Designing a nanobody against a Herpetosiphon head-tail adaptor protein

A binding site built from strands and loops posed a mixed chemical problem on this target, the head-tail adaptor protein of Herpetosiphon. Nonpolar side chains lay among charged ones and exposed backbone groups, so a binder had to cover the greasy surface while replacing the hydrogen bonds that polar groups would lose with water.

Target sequence: MMAIDAHFNHRCEVQRAETTQDDYNTDILTWKTHLTDVACRLVIKEERVQRTDDAERAVITTYALMVRAGTDIQHGDRIVNLVIDGVATTGGYRIDQIKPRRAASQRHITCTVEYFHDRS

Starting nanobody (VHH) sequence: QVQLVESGGGLVQAGGSLRLSCAASGSISYILLWGWYRQAPGKQREVVATSLSPENTNYADSVKGRFTISRDNDKNTVDLQMNNLKPEDTADYYCRAIVVNPDDDFESYWGQGTQVTVSS

The two are predicted to dock like this:
Amino acid sequence: MMAIDAHFNHRCEVQRAETTQDDYNTDILTWKTHLTDVACRLVIKEERVQRTDDAERAVITTYALMVRAGTDIQHGDRIVNLVIDGVATTGGYRIDQIKPRRAASQRHITCTVEYFHDRS
Amino acid sequence: QVQLVESGGGLVQAGGSLRLSCAASGSISYILLWGWYRQAPGKQREVVATSLSPENTNYADSVKGRFTISRDNDKNTVDLQMNNLKPEDTADYYCRAIVVNPDDDFESYWGQGTQVTVSS
């Protein structure tokens, strides 16, 4: 699938950890809304079958998130409130790696992301 | 479980340089914040430098321009390059990591420390 710049039809919120210090000068992290209503596209990048010692099969799904070039995201941000085709999803995606592209259609940023469940 | 091991401390003349390193090992999900802290005898621990991402670093005023924090997310390491050292930089230096676990909770880990002594 090579529709890189054509269909940024998903929407999400980007959150970024911010530091504060407690009374003892120790950093505390909290998630804060950084960007809202971000045009994006979540895609399945790879599905792997991993076998365990007890012969149990596990499917490992890796995801990529694409956003327009110039979107202010960085390593360690997380994606929440993702809406796909008008349907709200649950959970979120932690941005693991940001991979700039050098193709002729370099109007986007591709990130590897890891799914996490809603509960915190 | 995550373990942090510091290295690179020692005795140095004023005006000299040292490079501290810290490596994380164990069951590491994702390290979000790296930090270097120091504690001189009889004083409270203070923040020296933190890195929330390669692009998001912060320094104590007393070390700006002299110290540089850098991280390697692939190796799960953080370094502190200390230049133009002064006797007042003498302290125990501690590495710290804040990890995001699969439940999106922040967990903090500390190293055991490495001693830096700057003689005049």
């Amino acid at each position: 699938m090579m529709a890189i710049d054509a269909h940024f039809n998903h929407r999400c919120e980007v959150q970024r950890a911010e530091t504060t210090q407690d009374d003892y000068n120790t950093d505390i992290l909290t998630w804060k809304t950084h960007l809202t209503d971000v045009a994006c596209r979540l895609v399945i990048k790879e599905e792997r079958v991993q076998r365990t010692d007890d012969a149990e099969r596990a499917v490992i799904t890796t995801y990529a998130l694409m956003v327009r070039a110039g979107t202010d995201i960085q390593h360690g941000d997380r994606i929440v409130n993702l809406v796909i085709d008008g349907v709200a999803t649950t959970g979120g995606y932690r941005i693991d790696q940001i991979k700039p592209r050098r193709a002729a259609s370099q109007r986007h940023i591709t990130c590897t992301v890891e799914y996490f469940h809603d509960r915190s | 479980q995550v373990q942090l091991v510091e290295s690179g401390g020692g005795l140095v003349q004023a005006g000299g340089s040292l490079r501290l390193s810290c490596a994380a090992s164990g069951s590491i999900s994702y390290i979000l914040l790296w930090g270097w802290y120091r504690q001189a005898p009889g004083k409270q621990r203070e923040v020296v430098a933190t890195s929330l991402s390669p692009e998001n670093t912060n320094y104590a005023d007393s070390v700006k321009g002299r110290f540089t924090i850098s991280r390697d997310n692939d190796k799960n390491t953080v370094d502190l390059q200390m230049n133009n050292l002064k006797p007042e930089d003498t302290a125990d230096y501690y590495c710290r990591a804040i990890v995001v676990n699969p439940d999106d909770d922040f967990e903090s880990y500390w190293g055991q420390g490495t001693q830096v002594t700057v003689s005049s």

Residues were numbered sequentially along each chain, not by an antibody scheme. All structures and binding effects described here came from computation, and none was measured. Each variant was made from the parent sequence, meaning the best design up to that point, and compared with it.

1. Arg96Lys was tried in the binder's CDR3, and predicted binding to the target dropped sharply. Arg96 had donated a hydrogen bond to the backbone of target Asp27, whereas the lysine variant could not be placed reliably on the target. Since lysine kept the positive charge, the reach or geometry of the guanidinium group probably mattered. Arg96 was retained.

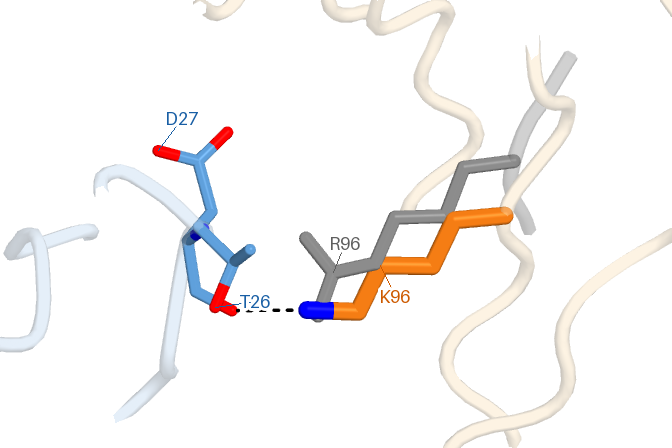
Arg96Lys near target Thr26 and Asp27, with the old side chain in gray, the new one in orange and target residues in blue. Here and below, any dashes link polar atoms that lie close in one sampled model; the text counts only contacts that most of the models share.

2. Asp104Gly, placed in CDR3 of the parent sequence, left modelled binding about where it was. The aspartate had hydrogen-bonded to target Trp31, formed a salt bridge with Arg78 and lain against Phe116. Glycine instead bonded to target Trp31 and Arg78 through its backbone, while binder Asp105 and Trp110 met target Arg119 and Thr26, respectively. Gains and losses apparently balanced, and the parent sequence stood.

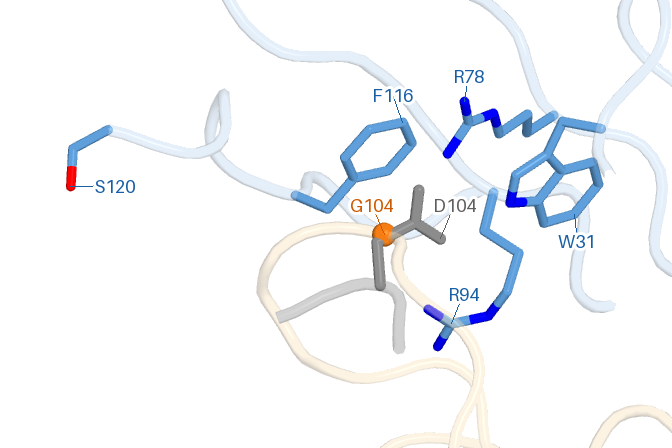
Asp104Gly with target Trp31, Arg78, Arg94 and Phe116.

3. The Phe106Ile variant was predicted to be a much weaker binder than the parent sequence. This CDR3 phenylalanine had rested on target Leu29 and Trp31, and with isoleucine no dependable complex emerged. A shorter, beta-branched side chain presumably could not cover that surface as a flat ring did. The edit was dropped.

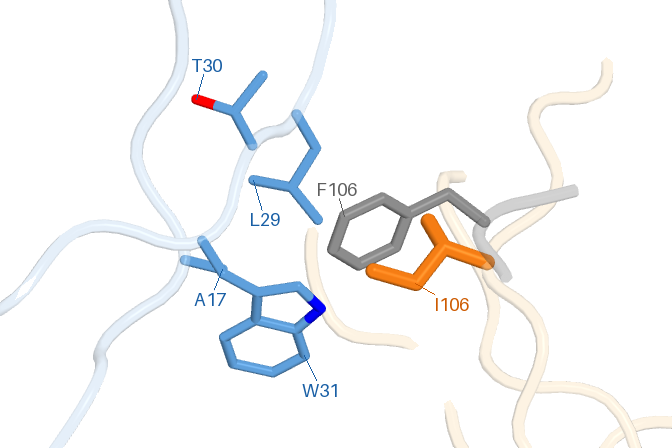
Phe106Ile with target Ala17, Leu29, Thr30 and Trp31.

4. Leu32Val/Leu52Ala was tried, and computed binding fell steeply. Leu32 in CDR1 had touched target Leu29 and Gly76, and Leu52 in CDR2 had touched target Ala17. With both shortened, the binder's placement became uncertain. Lost nonpolar contact was a plausible cause, though the two effects could not be separated. Both leucines stayed.

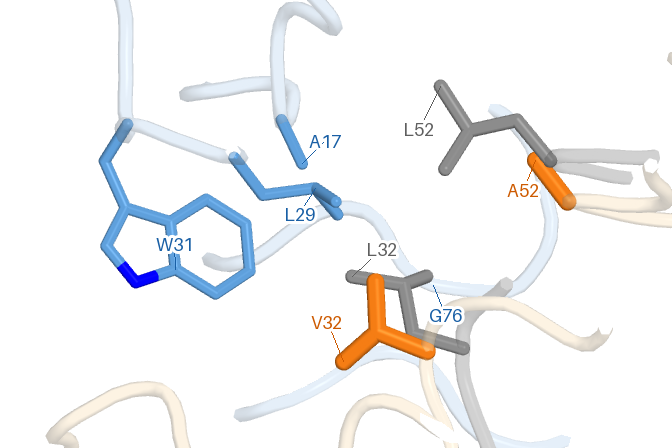
Leu32Val/Leu52Ala with target Ala17, Leu29, Trp31 and Gly76.

5. Tyr30Phe/Asp104Gly shifted predicted binding favorably. In CDR1, Phe30 gave up the tyrosine's hydrogen bonds to target His75 and the Gly76 backbone, but stayed against those residues and Arg94 and also reached Asp96. Binder Gly104 again made backbone hydrogen bonds to target Trp31 and Arg78. Because Asp104Gly alone had been neutral, removing the hydroxyl appeared helpful, at least alongside glycine. Both edits entered the parent sequence.

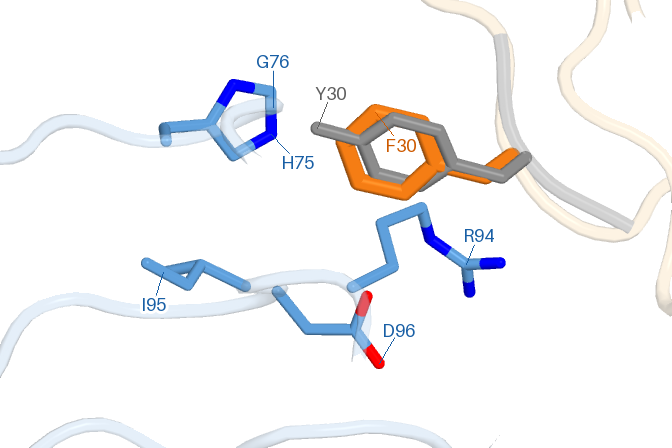
Tyr30Phe with target His75, Gly76, Arg94 and Asp96.

6. The Phe30His/Arg96Asn variant was modelled as a weaker binder than the parent sequence. The smaller, more polar His30 kept only the contact with target Arg94, and Asn96 had no stable partner, probably being too short to reach the target's Asp27 backbone. Binder Tyr37 now bonded to that backbone and touched target Thr26, and binder Ile98 met target Ile28, evidently without compensating. Neither edit was kept.

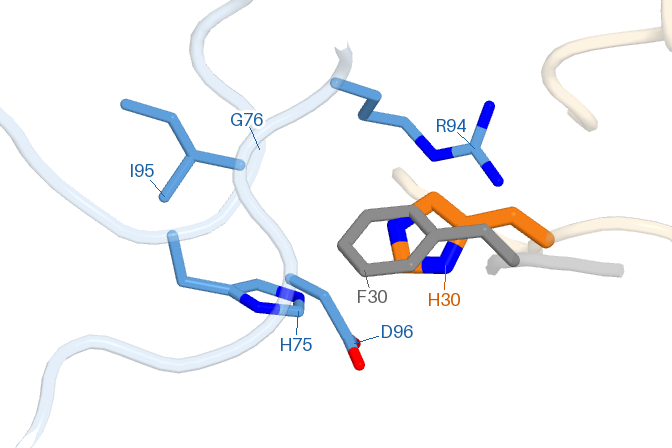
Phe30His with target His75, Gly76, Arg94 and Asp96.

7. Leu52Tyr was tried, and binding rose in the prediction. In the parent sequence this CDR2 leucine lay against target Leu29. Tyrosine preserved that contact and added a hydrogen bond to target Thr19, suggesting that a ring with a polar tip suited the border between nonpolar and polar surface. Tyr52 was carried forward.

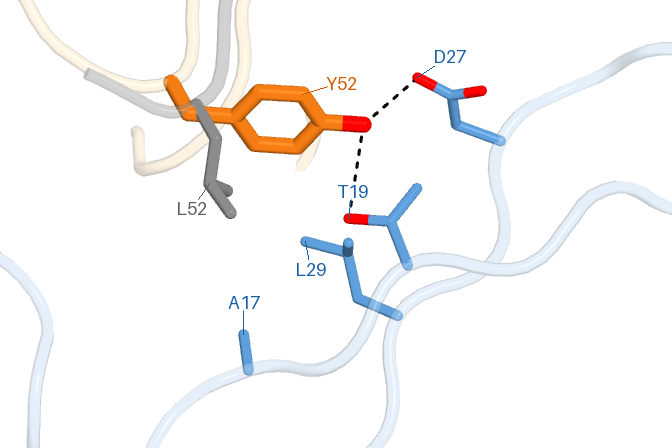
Leu52Tyr with target Ala17, Thr19, Asp27 and Leu29.

8. Phe106Leu, placed in the parent sequence, caused a large unfavorable shift in computed binding. Phenylalanine had spanned target Ala17, Leu29, Thr30 and Trp31, while leucine reached only Leu29 and Trp31. Together with the isoleucine result, this implied that the position needed a particular shape as well as hydrophobicity. Phe106 remained.

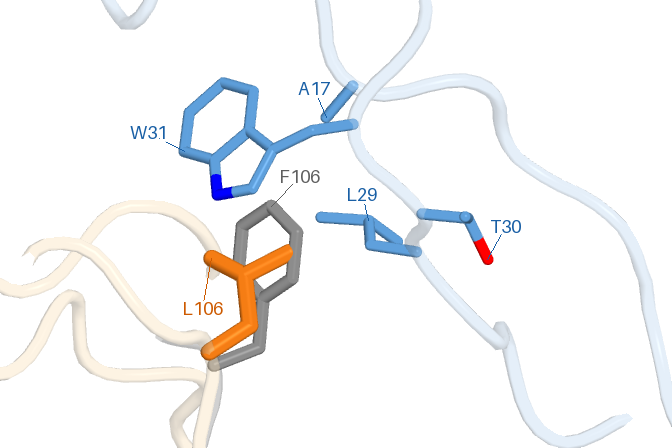
Phe106Leu with target Ala17, Leu29, Thr30 and Trp31.

9. The Leu32Tyr/Asp103His variant was a stronger predicted binder than the parent sequence. Leu32 had touched only target Leu29, whereas tyrosine also covered Ala17 and Gly76. In CDR3, Asp103 had grazed target Phe116 and His117, whereas histidine hydrogen-bonded to the target's Asp118 backbone and leaned on Arg119. Binder Phe30 lost touch with target Gly76 and Asp96, as did binder Val100 with target Trp31. Either edit could have supplied the net gain, and both were adopted.

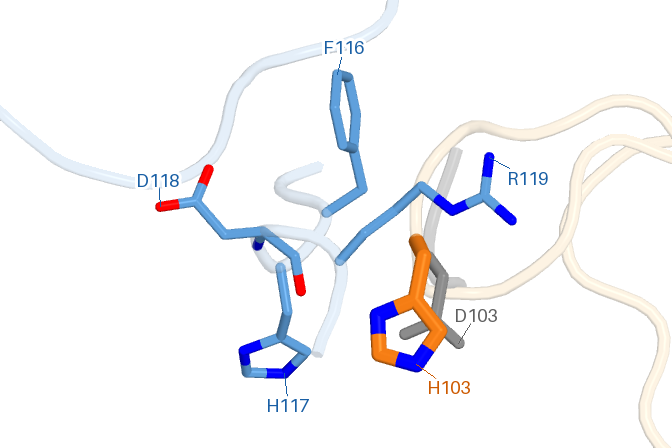
Asp103His with target Phe116, His117, Asp118 and Arg119.

10. Tyr52Ala was tried, and modelled binding dropped. Alanine lost both the hydrogen bond to target Thr19 and the contact with Leu29. Binder Tyr32 gained contacts with target Trp31 and Arg94 and a hydrogen bond to the Gly76 backbone, but these seemingly could not replace the missing side chain. Tyr52 stayed.

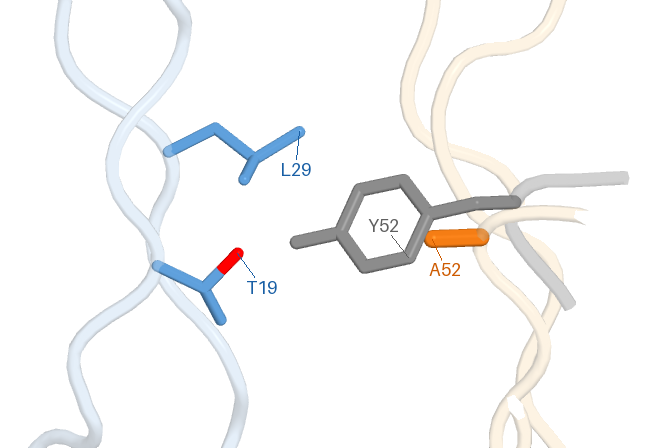
Tyr52Ala with target Thr19 and Leu29.

11. Thr50Asp/Phe106Trp shifted predicted binding far below that of the parent sequence. Thr50 in CDR2 had brushed target Asp27, and binder Phe106 had covered the patch around target Leu29 and Trp31. The variant yielded no trustworthy arrangement. Repulsion between the aspartates or crowding by the larger indole could have been responsible, and both edits were discarded.

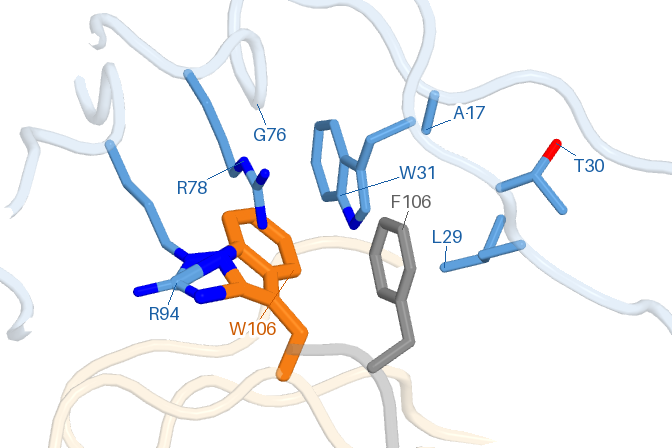
Phe106Trp with nearby target residues, including Ala17, Leu29, Thr30 and Trp31.

12. The Thr50His/Pro102Ser variant was expected to bind more weakly than the parent sequence. His50 turned a glancing contact with target Asp27 into a hydrogen bond, and Ser102 in CDR3 kept proline's backbone-to-backbone bond with target His117. Binder Tyr32 gained a bond to the target's Gly76 backbone, but binder Tyr52 lost its bond to target Thr19, and framework Gln44 left target Tyr24. The new contacts may have come at the expense of better ones. Neither edit was retained.

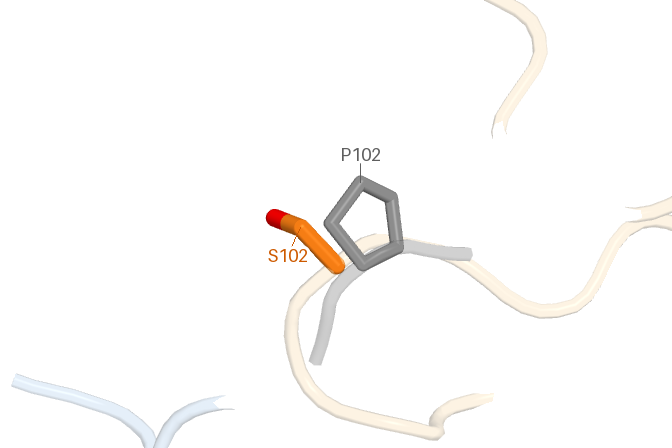
Pro102Ser, with no target residue near enough to be drawn.

13. Phe30Asp/Tyr32Asn was tried, and computed binding dropped greatly. Asp30 lost the ring's contacts with target His75 and Arg94, despite a charge complementary to arginine. Binder Asn32 only skimmed target Leu29, where tyrosine had also covered Ala17 and Gly76. The backbone bond from binder Pro102 to target His117 disappeared too. Small polar groups seemed poor substitutes for this pair of CDR1 rings, which stayed in place.

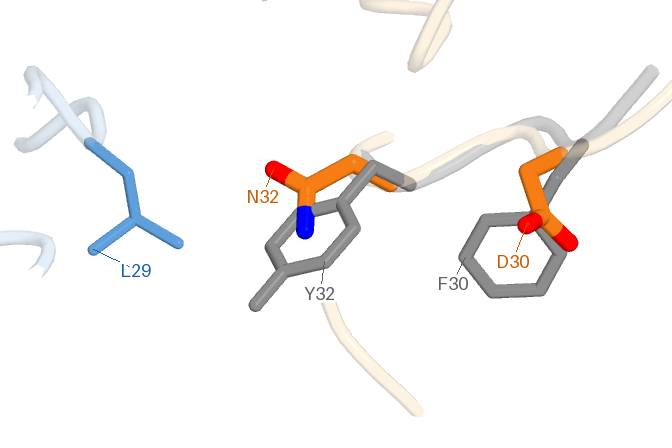
Phe30Asp/Tyr32Asn near target Leu29, with the old binder laid onto the new pose.

14. Tyr52Leu/His103Asp, which restored two starting residues, shifted modelled binding very unfavorably. Leu52 still touched target Leu29, and binder Asp103 touched target Arg119, but the hydrogen bonds to target Thr19 and the Asp118 backbone were gone. Those bonds probably contributed, in shares that the paired edit could not reveal. The parent sequence was unchanged.

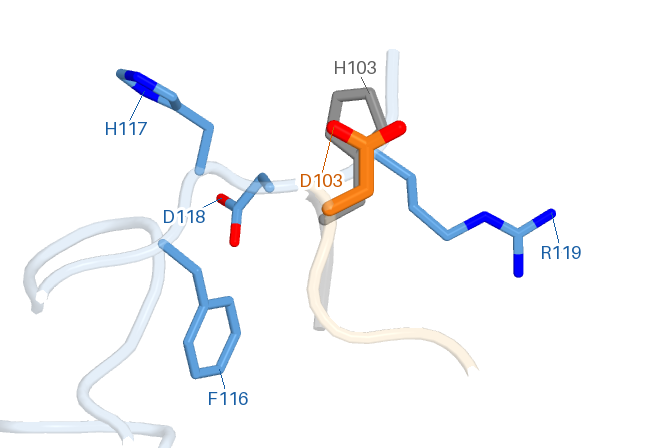
His103Asp with target Phe116, His117, Asp118 and Arg119.

15. The Ser29Gln/Ile98Met variant was a weaker predicted binder than the parent sequence. In CDR1, Ser29 had scarcely reached target Arg94, whereas glutamine hydrogen-bonded to the backbone of target Tyr115. In CDR3, Met98 lay against target Leu29 as isoleucine had. These contacts did not explain the decline, and both edits were set aside.

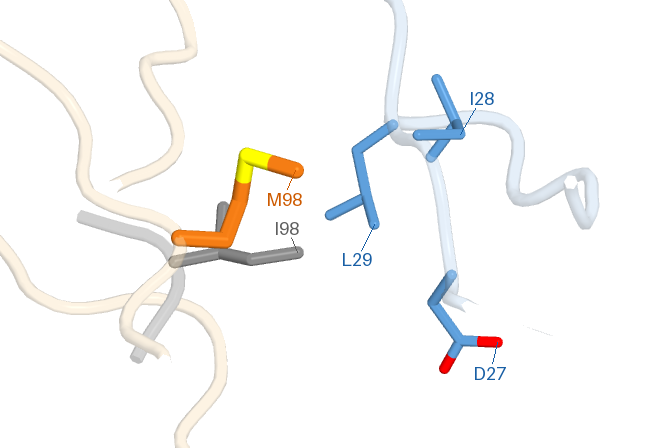
Ile98Met with target Asp27, Ile28 and Leu29.

16. Gly104Asp was tried, and binding fell sharply in the model. Aspartate kept the backbone hydrogen bonds to target Trp31 and Arg78, and added salt bridges with Arg78 and Arg94 and contact with Phe116, so the contacts did not account for the loss. The opposite exchange had been neutral in the starting design, suggesting that glycine's value depended on the other edits adopted since. Gly104 was kept.

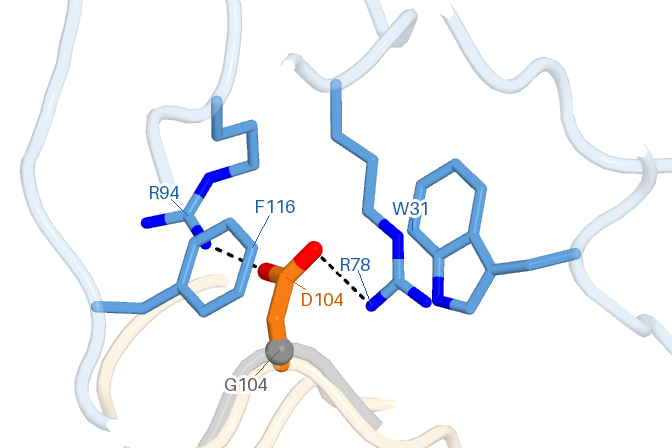
Gly104Asp with target Trp31, Arg78, Arg94 and Phe116.

17. Tyr32Phe/Ile98Met, placed in the parent sequence, moved predicted binding a long way down. Phe32 preserved tyrosine's contacts with target Ala17, Leu29 and Gly76. Binder Met98 only brushed target Asp27 and Leu29, where isoleucine had sat against Leu29. Both variants containing Met98 had now fared poorly, which cast suspicion on that flexible side chain, but neither isolated it, and the lost hydroxyl might also have mattered. Neither edit was adopted.

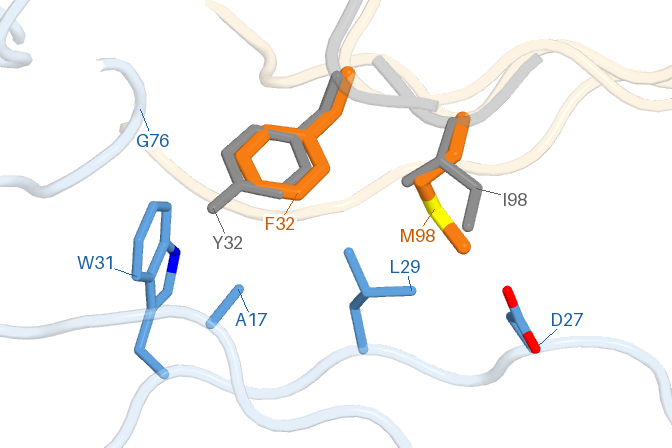
Tyr32Phe/Ile98Met with target Ala17, Asp27, Leu29, Trp31 and Gly76.

18. The Tyr52Phe/Arg96Lys variant was computed to be a far weaker binder than the parent sequence. Tyr52 had hydrogen-bonded to target Thr19, while binder Arg96 had lain along target Thr26 and bonded to the Asp27 backbone. No convincing complex was obtained for the variant. Arg96Lys alone had had the same effect in the starting design, so the cost of removing the Tyr52 hydroxyl remained unknown. The parent sequence stood.

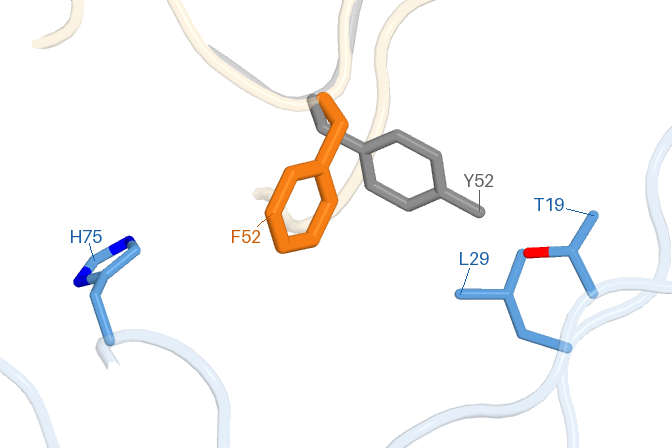
Tyr52Phe with target Thr19, Leu29 and His75, the variant being laid onto the earlier design's pose.

The best design overall was variant 9, which carried Tyr30Phe/Leu32Tyr/Leu52Tyr/Asp103His/Asp104Gly. Its predicted binding was far better than that of the starting nanobody, although its interface was modelled with only moderate confidence.

Final sequence: QVQLVESGGGLVQAGGSLRLSCAASGSISFIYLWGWYRQAPGKQREVVATSYSPENTNYADSVKGRFTISRDNDKNTVDLQMNNLKPEDTADYYCRAIVVNPHGDFESYWGQGTQVTVSS

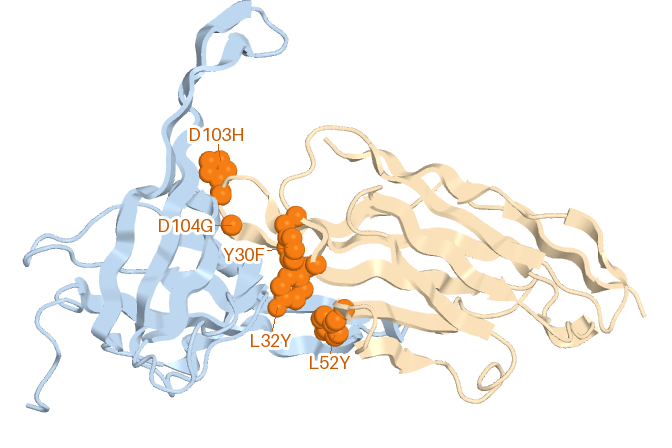
The whole final complex, with the target in pale blue, the binder in pale orange and side chains that differ from the start as orange spheres.

The predictions favored a binder that surrounded target Leu29 with rings and other nonpolar side chains, supplied by binder Tyr32, Tyr52, Ile98 and Phe106. Phenylalanine was strongly preferred over leucine or isoleucine at 106, and tyrosine at 52 combined nonpolar contact with a hydrogen bond to target Thr19. At binder position 30, phenylalanine was favored against target His75 and Arg94.

Much of the favored polar chemistry involved backbone atoms. Binder Arg96 reached the backbone of target Asp27, binder His103 that of target Asp118, and the main chain of binder Pro102 that of target His117. Glycine was preferred at binder position 104 in the final setting, where its own backbone engaged target Trp31 and Arg78.

The predictions argued against lysine at binder position 96, alanine at 52 and a return to aspartate at 104. With less certainty, since the edits came in pairs, they also disfavored small or more polar replacements for the rings at 30 and 32, aspartate or histidine at 50, methionine at 98 and tryptophan at 106. Added hydrogen bonds and salt bridges were no guarantee of stronger predicted binding, which was best when the aromatic cover and the backbone hydrogen bonds were kept together.